# Minibinder mutations against an Actinomycetes tRNA wybutosine-synthesis domain-containing protein

The target was a tRNA wybutosine-synthesis domain-containing protein from Actinomycetes.

Target sequence (possibly a single domain): MSMATARLMETWAHGQDVAAALGVYVPPTNRLRSIAHLGVRTRDFAYAVNDLTPPAEEFRFELTAPEGDDIWTWGPDDAAQRVTGPAADFCLLVTQRANPADLDLTAVGPDATAWIAIAQVFAGPPGAGRDPKVDA

Starting binder: NFKDLSPEELLKKFKKSIGKEIEELPSEEDKKIMRKDKKKLSKIIKKDGDYSKEDIANFAKIMQNNVEELLEKEQ

Structure prediction before any mutation:
């Protein structure tokens, strides 16, 4: 894992904390691609933190770029375990800055579904990130 | 827990994180640009919760632009 990319991800996560506290939406940009890729590359960290064995199968990730029509993809195109949705939501998931219930991410397959509930790229306690919003 | 921190405390953490990234930038010109943004954050932090529309817009621009610059240099 690139230490520079991990530091940029941390800076972005701190910025998201400020934005949430101030009630400000900061539009995401395609510069998030390396952050999203780091989240994909660190899939197995969440299993280690939860004292679980990671699945042997790779997941397919199909993440909609924040700008334009591109879809960022990683993993085998025929994988049974899949995660799709907005790349910005994926970055919030893996940095634990949002609860999966508040995100537009779709999982296919039991392993991908379970992973969304525990995803994290930073050291620290396991968990689903922020509490879900109540009766929105 | 970040949801229990004040906006001032969160801004200080964000500013500290930006400060760590400045030293990894490849050029003094890029460092100079980001040092100006760090200074703007210090001014916002001194408002102690009394943030204007301009302060909020400056934060949003700093967050969007600085992350873009740092990630671009990485690629």
């Amino acid at each position: 894992m690139s230490m520079a990319t991990a530091r940029l991800m941390e800076t972005w996560a701190h910025g998201q904390d400020v934005a949430a506290a101030l009630g400000v939406y900061v539009p995401p940009t395609n510069r998030l691609r390396s952050i999203a890729h780091l989240g994909v590359r660190t899939r197995d960290f969440a299993y280690a933190v939860n004292d679980l064995t990671p699945p042997a199968e790779e997941f397919r990730f199909e993440l909609t770029a924040p700008e334009g029509d591109d879809i960022w993809t990683w993993g085998p195109d025929d994988a049974a375990q899949r995660v799709t949705g907005p790349a910005a939501d994926f970055c919030l998931l893996v940095t634990q800055r949002a609860n999966p219930a508040d995100l537009d991410l779709t999982a296919v397959g039991p392993d991908a579904t379970a992973w969304i509930a525990i995803a994290q790229v930073f050291a620290g306690p396991p968990g689903a990130g922020r509490d879900p919003k109540v009766d929105a | 827990n970040f949801k229990d921190l004040s906006p001032e405390e969160l801004l200080k953490k964000f500013k500290k994180s930006i400060g760590k990234e400045i030293e990894e930038l490849p050029s003094e010109e890029d460092k100079k640009i980001m040092r100006k943004d760090k200074k703007k954050l210090s001014k916002i932090i001194k408002k102690d919760g009394d943030y204007s529309k301009e302060d909020i817009a400056n934060f949003a621009k700093i967050m969007q632009n600085n992350v873009e610059e740092l990630l671009e240099k990485e690629q």

Every structure and effect on binding below was computed rather than measured.

## Candidate 1: Q64->F

Q64, in the binder's third helix, lay against target V26 and T29 and hydrogen-bonded to the backbone of P27. Phenylalanine here was predicted to be very damaging, and the starting design remained the current lead. No reliable binding mode emerged. Phenylalanine has no side-chain donor or acceptor, so the lost hydrogen bond was a plausible cause.

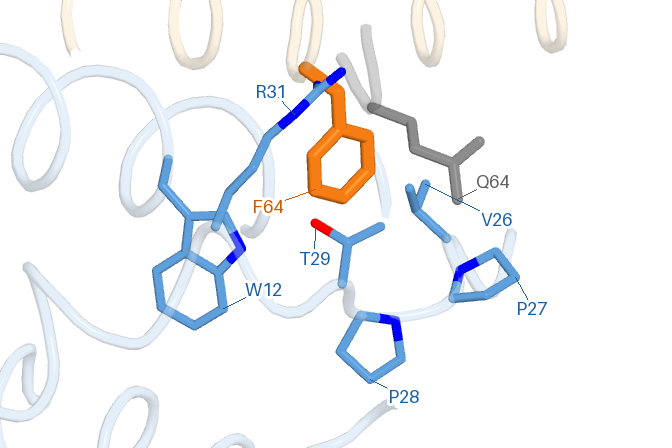
Q64->F beside target V26, P27 and T29, with the old side chain in gray, the new one in orange and target residues in blue. The close-ups each come from a single predicted structure, whose polar contacts are dashed; a bond that most other predictions lack is treated as absent in the text.

## Candidate 2: K3->H

K3, in the binder's N-terminal loop, formed a salt bridge with target D131. Histidine was predicted to be harmless but brought no gain and was not kept. It only grazed target R130 and D131, suggesting that the salt bridge had contributed little.

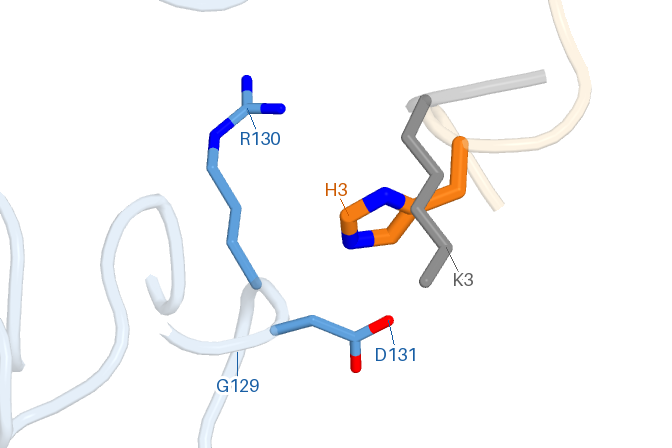
K3->H near target G129, R130 and D131.

## Candidate 3: P7->V/E21->A

Both mutations fell in the binder's first helix, where P7 touched target A21 and L22, and E21 touched target R7 and L8. The pair ranked better and became the current lead.

V7 kept proline's partners, while the new alanine touched only target R7. Binder S17 gained hydrogen bonds with target T11 and contact with H14, and binder M63 lost target Q16 and V26. Alanine favors helices and may have let this one settle closer, but neither mutation was tested alone.

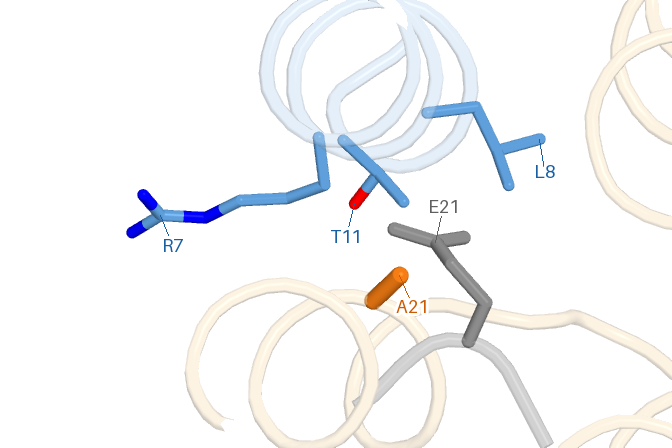
E21->A with target R7, L8 and T11.

## Candidate 4: L11->D

Binder L11, in the first helix, rested on target V18. With aspartate there, the design ranked far worse than the current lead and was dropped. The binder could not be placed with confidence, probably because a short, charged side chain was a poor partner for the nonpolar valine.

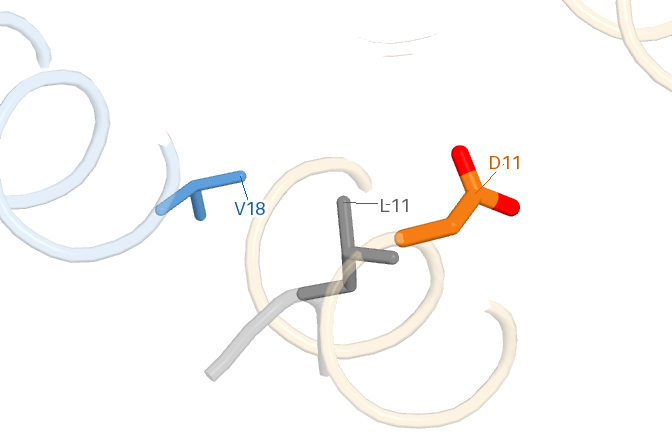
L11->D with target V18.

## Candidate 5: I18->E

I18, further along the binder's first helix, only brushed target T11. Glutamate was expected to hurt badly and was rejected. It made the same marginal contact, but binder Y51 lost target L22, and binder V67 and E68 lost interactions with target W12. The local contact did not explain the result; isoleucine may have been supporting the binder's own fold.

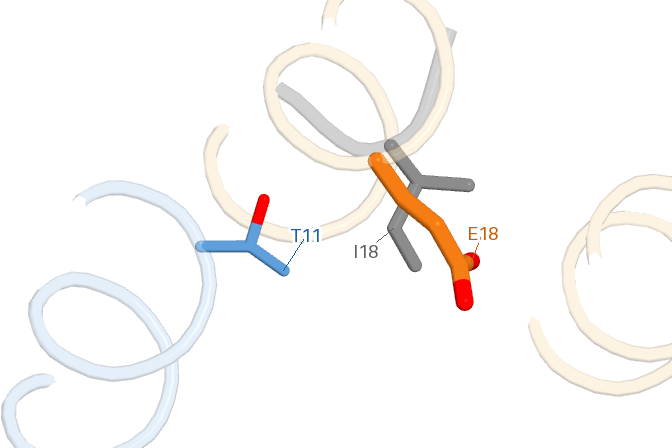
I18->E with target T11.

## Candidate 6: L71->Y

In the current lead, third-helix L71 sat among target T5, L8, M9 and I35. Tyrosine was predicted to be tolerated, with no advantage, so leucine stayed. The ring met target R33 instead, and binder K20 and F59 picked up target R7 and L22, respectively. The new contacts may have offset those lost.

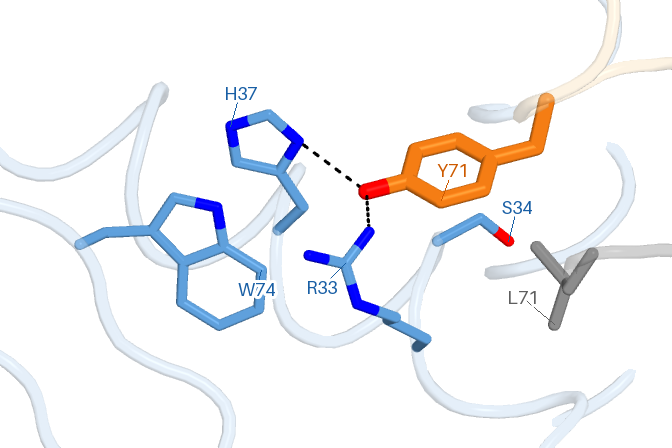
L71->Y near target R33, S34, H37 and W74, with the old binder superimposed on the new pose.

## Candidate 7: F14->I

F14, in the binder's first helix, covered target T11, H14, G15 and V18. The isoleucine variant was predicted to bind far more weakly and was discarded. It gave no trustworthy pose. A glycine such as target G15 leaves a hollow on a helix surface, which the shorter, beta-branched isoleucine may have filled poorly.

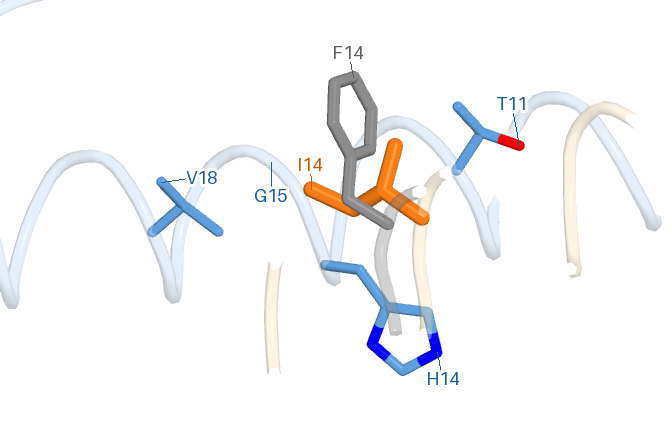
F14->I with target T11, H14, G15 and V18.

## Candidate 8: A57->R

A57, in the binder's third helix, had no lasting contact with the target. Arginine was predicted to be advantageous and joined P7->V/E21->A in the current lead.

R57 found no stable partner either. Binder M63 regained target Q16 and V26, and binder Q64 met target T29, while binder V67 lost target T11 and W12. Any benefit seemed indirect, and the contacts left its cause unclear.

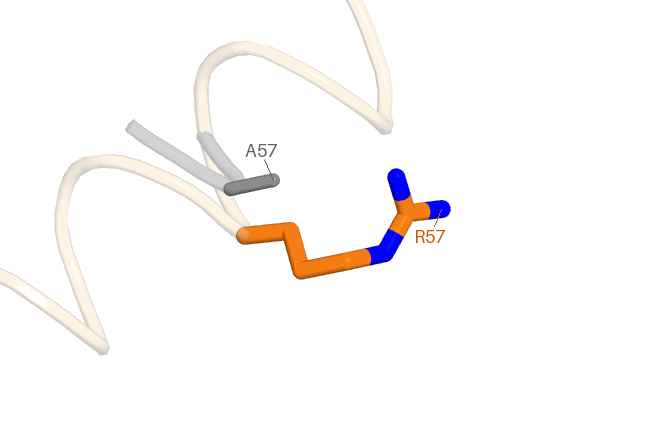
A57->R, with no target residue near enough to be drawn.

## Candidate 9: V67->E

Third-helix V67 of the binder now touched target R31 and I35. Glutamate ranked worse and was not carried forward. It contacted target L8, W12 and R31 and hydrogen-bonded to W12 and T29, while binder A21 and M34 lost target R7 and L8. The new bonds may not have repaid the cost of stripping water from a carboxylate beside nonpolar residues.

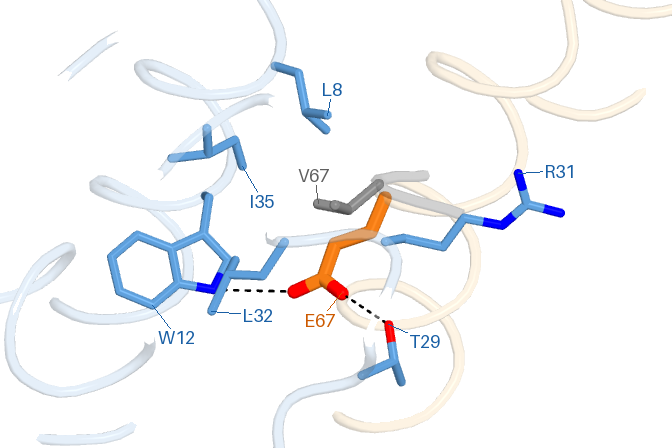
V67->E among target L8, W12, T29, R31 and I35.

## Candidate 10: F14->L/V67->Y

Binder F14 lay over target T11, H14 and G15, and binder V67 against target R31 and I35. The double mutant ranked about level with the current lead, which was retained.

L14 kept the ring's contacts and added target V18, while Y67 turned to target L8. Leucine branches further from the backbone than isoleucine and may have suited both the helix and the hollow better, although one mutation could have masked the other's effect.

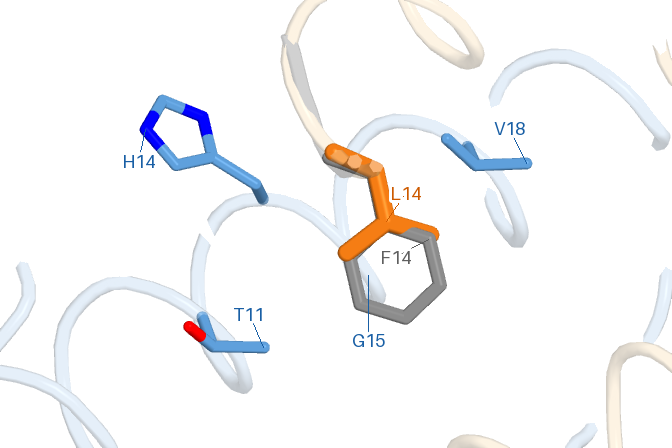
F14->L with target T11, H14, G15 and V18.

## Candidate 11: Q64->F

This mutation was repeated on the current lead, where binder Q64 touched target V26 and T29 and bonded to the P27 backbone. It was again predicted to be very harmful and was rejected. This time F64 was modelled against both V26 and T29, without the hydrogen bond. That strengthened the inference that packing alone could not replace glutamine's amide.

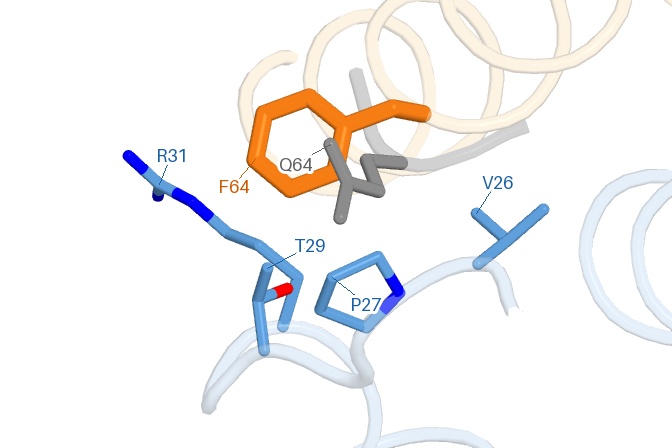
Q64->F with target V26, P27, T29 and R31.

## Candidate 12: Q64->F/E74->L

Binder Q64, the hydrogen-bond partner of target P27, was changed together with E74, which bonded to target T5 from the end of the third helix. The combination ranked far worse and was set aside.

The binder shifted, placing F64 on target V26 and P27, and L74 on target A4 and L8. The added nonpolar contacts apparently could not make up for the lost hydrogen bonds. The effect of E74->L alone remained unknown.

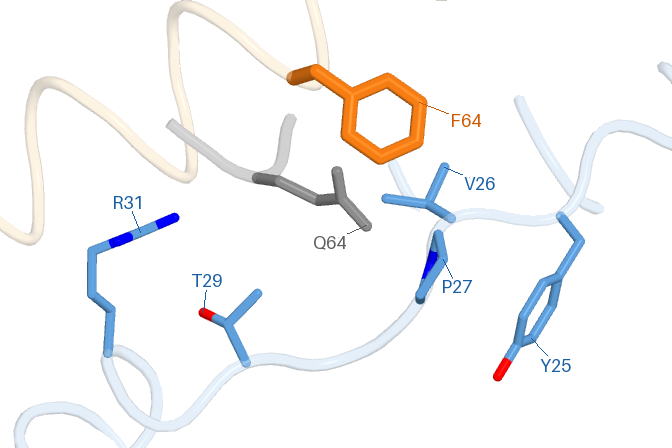
Q64->F with target Y25, V26, P27, T29 and R31.

## Candidate 13: L11->V/A60->V

Binder L11 met target V18 from the first helix, and binder A60 met target V26 from the third. With valine at both sites, binding was predicted to be much weaker, and the current lead stood.

In an altered pose, both valines kept those partners and V60 added target G15, while binder S17 rearranged its contacts with target T11. Beta-branched valine is a weaker helix former than either residue it replaced, which may have mattered, but the blame could not be divided.

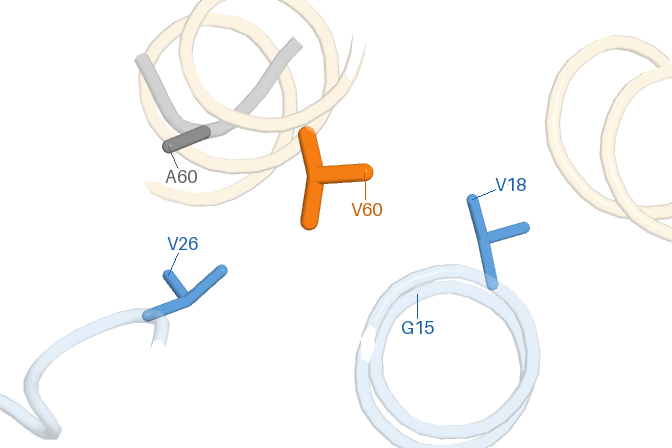
A60->V near target G15, V18 and V26, with the old binder superimposed on the new pose.

## Candidate 14: F14->Y

This mutation added a hydroxyl to the binder ring that covered target T11, H14 and G15. It was expected to hurt, and phenylalanine stayed. Y14 preserved those contacts and also reached target V18, so no lost contact accounted for the decline. The hydroxyl may have been partly buried without a hydrogen-bond partner.

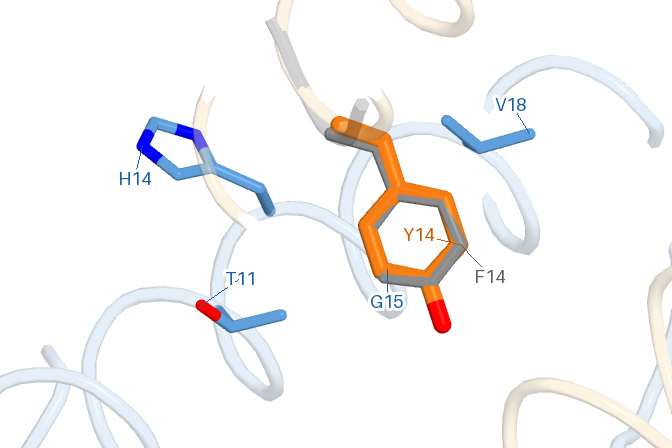
F14->Y with target T11, H14, G15 and V18.

## Candidate 15: S17->D/N65->V

S17, in the binder's first helix, touched target T11 and H14 and bonded to T11 through its own backbone. Binder N65, in the third helix, only skimmed target R31. Together the mutations were predicted to be severely damaging, and neither was kept.

The pose moved. D17 hydrogen-bonded to target H14 instead of T11, V65 had no consistent partner, and binder A21 and E24 lost packing near the target's N-terminus. A carboxylate may have fitted poorly at this close approach, though neither mutation was isolated.

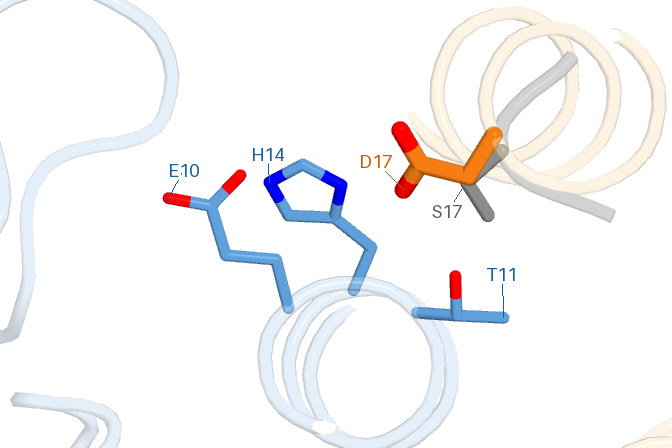
S17->D with target E10, T11 and H14.

## Candidate 16: A60->L

A60, in the binder's third helix, touched only target V26. The leucine variant was predicted to bind more tightly and became the current lead.

L60 kept V26 and extended to target G15, V18 and A19, probably filling nonpolar space that alanine could not reach. As the pose adjusted, binder K13 met target H14, binder F14 met target V18, and binder K53 bonded to the backbone of target L22. Binder L10, I56 and F59 each gave up some packing.

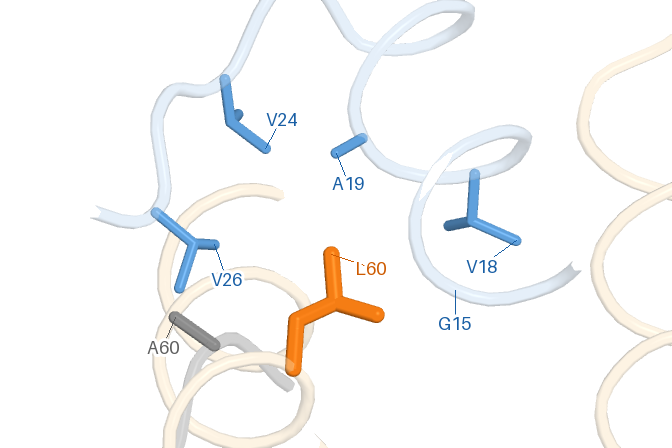
A60->L with target G15, V18, A19, V24 and V26.

## Final design: P7->V/E21->A/A57->R/A60->L

Candidate 16 was the best overall. It ranked far better than the starting binder, and its interface was predicted with confidence.

Final binder: NFKDLSVEELLKKFKKSIGKAIEELPSEEDKKIMRKDKKKLSKIIKKDGDYSKEDIRNFLKIMQNNVEELLEKEQ

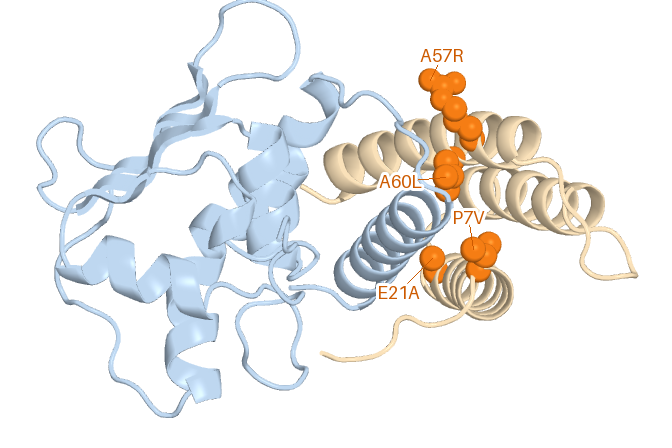
The whole final complex, with the target in pale blue, the binder in pale orange and side chains that differ from the start as orange spheres.

## What the predictions favored

The predictions favored nonpolar side chains from the binder's first and third helices against target G15, V18 and A19. The best set was leucine at binder positions 11 and 60 and phenylalanine at 14. Shape seemed to matter too: isoleucine and tyrosine at 14 ranked worse, while leucine there was tolerated alongside V67->Y.

Around that patch, the models favored neutral hydrogen-bonding residues, with binder Q64 bonded to the target P27 backbone and binder S17 to target T11. Binder V7 and A21 helped as a pair. Binder R57 also helped, although it engaged target V24 and the Y25 backbone only in the final pose. Binder positions 3 and 71 accepted the substitutions tried.

The changes to avoid in the binder were acidic residues at 11, 18 or 67, phenylalanine at 64, and the pairs L11->V/A60->V and S17->D/N65->V.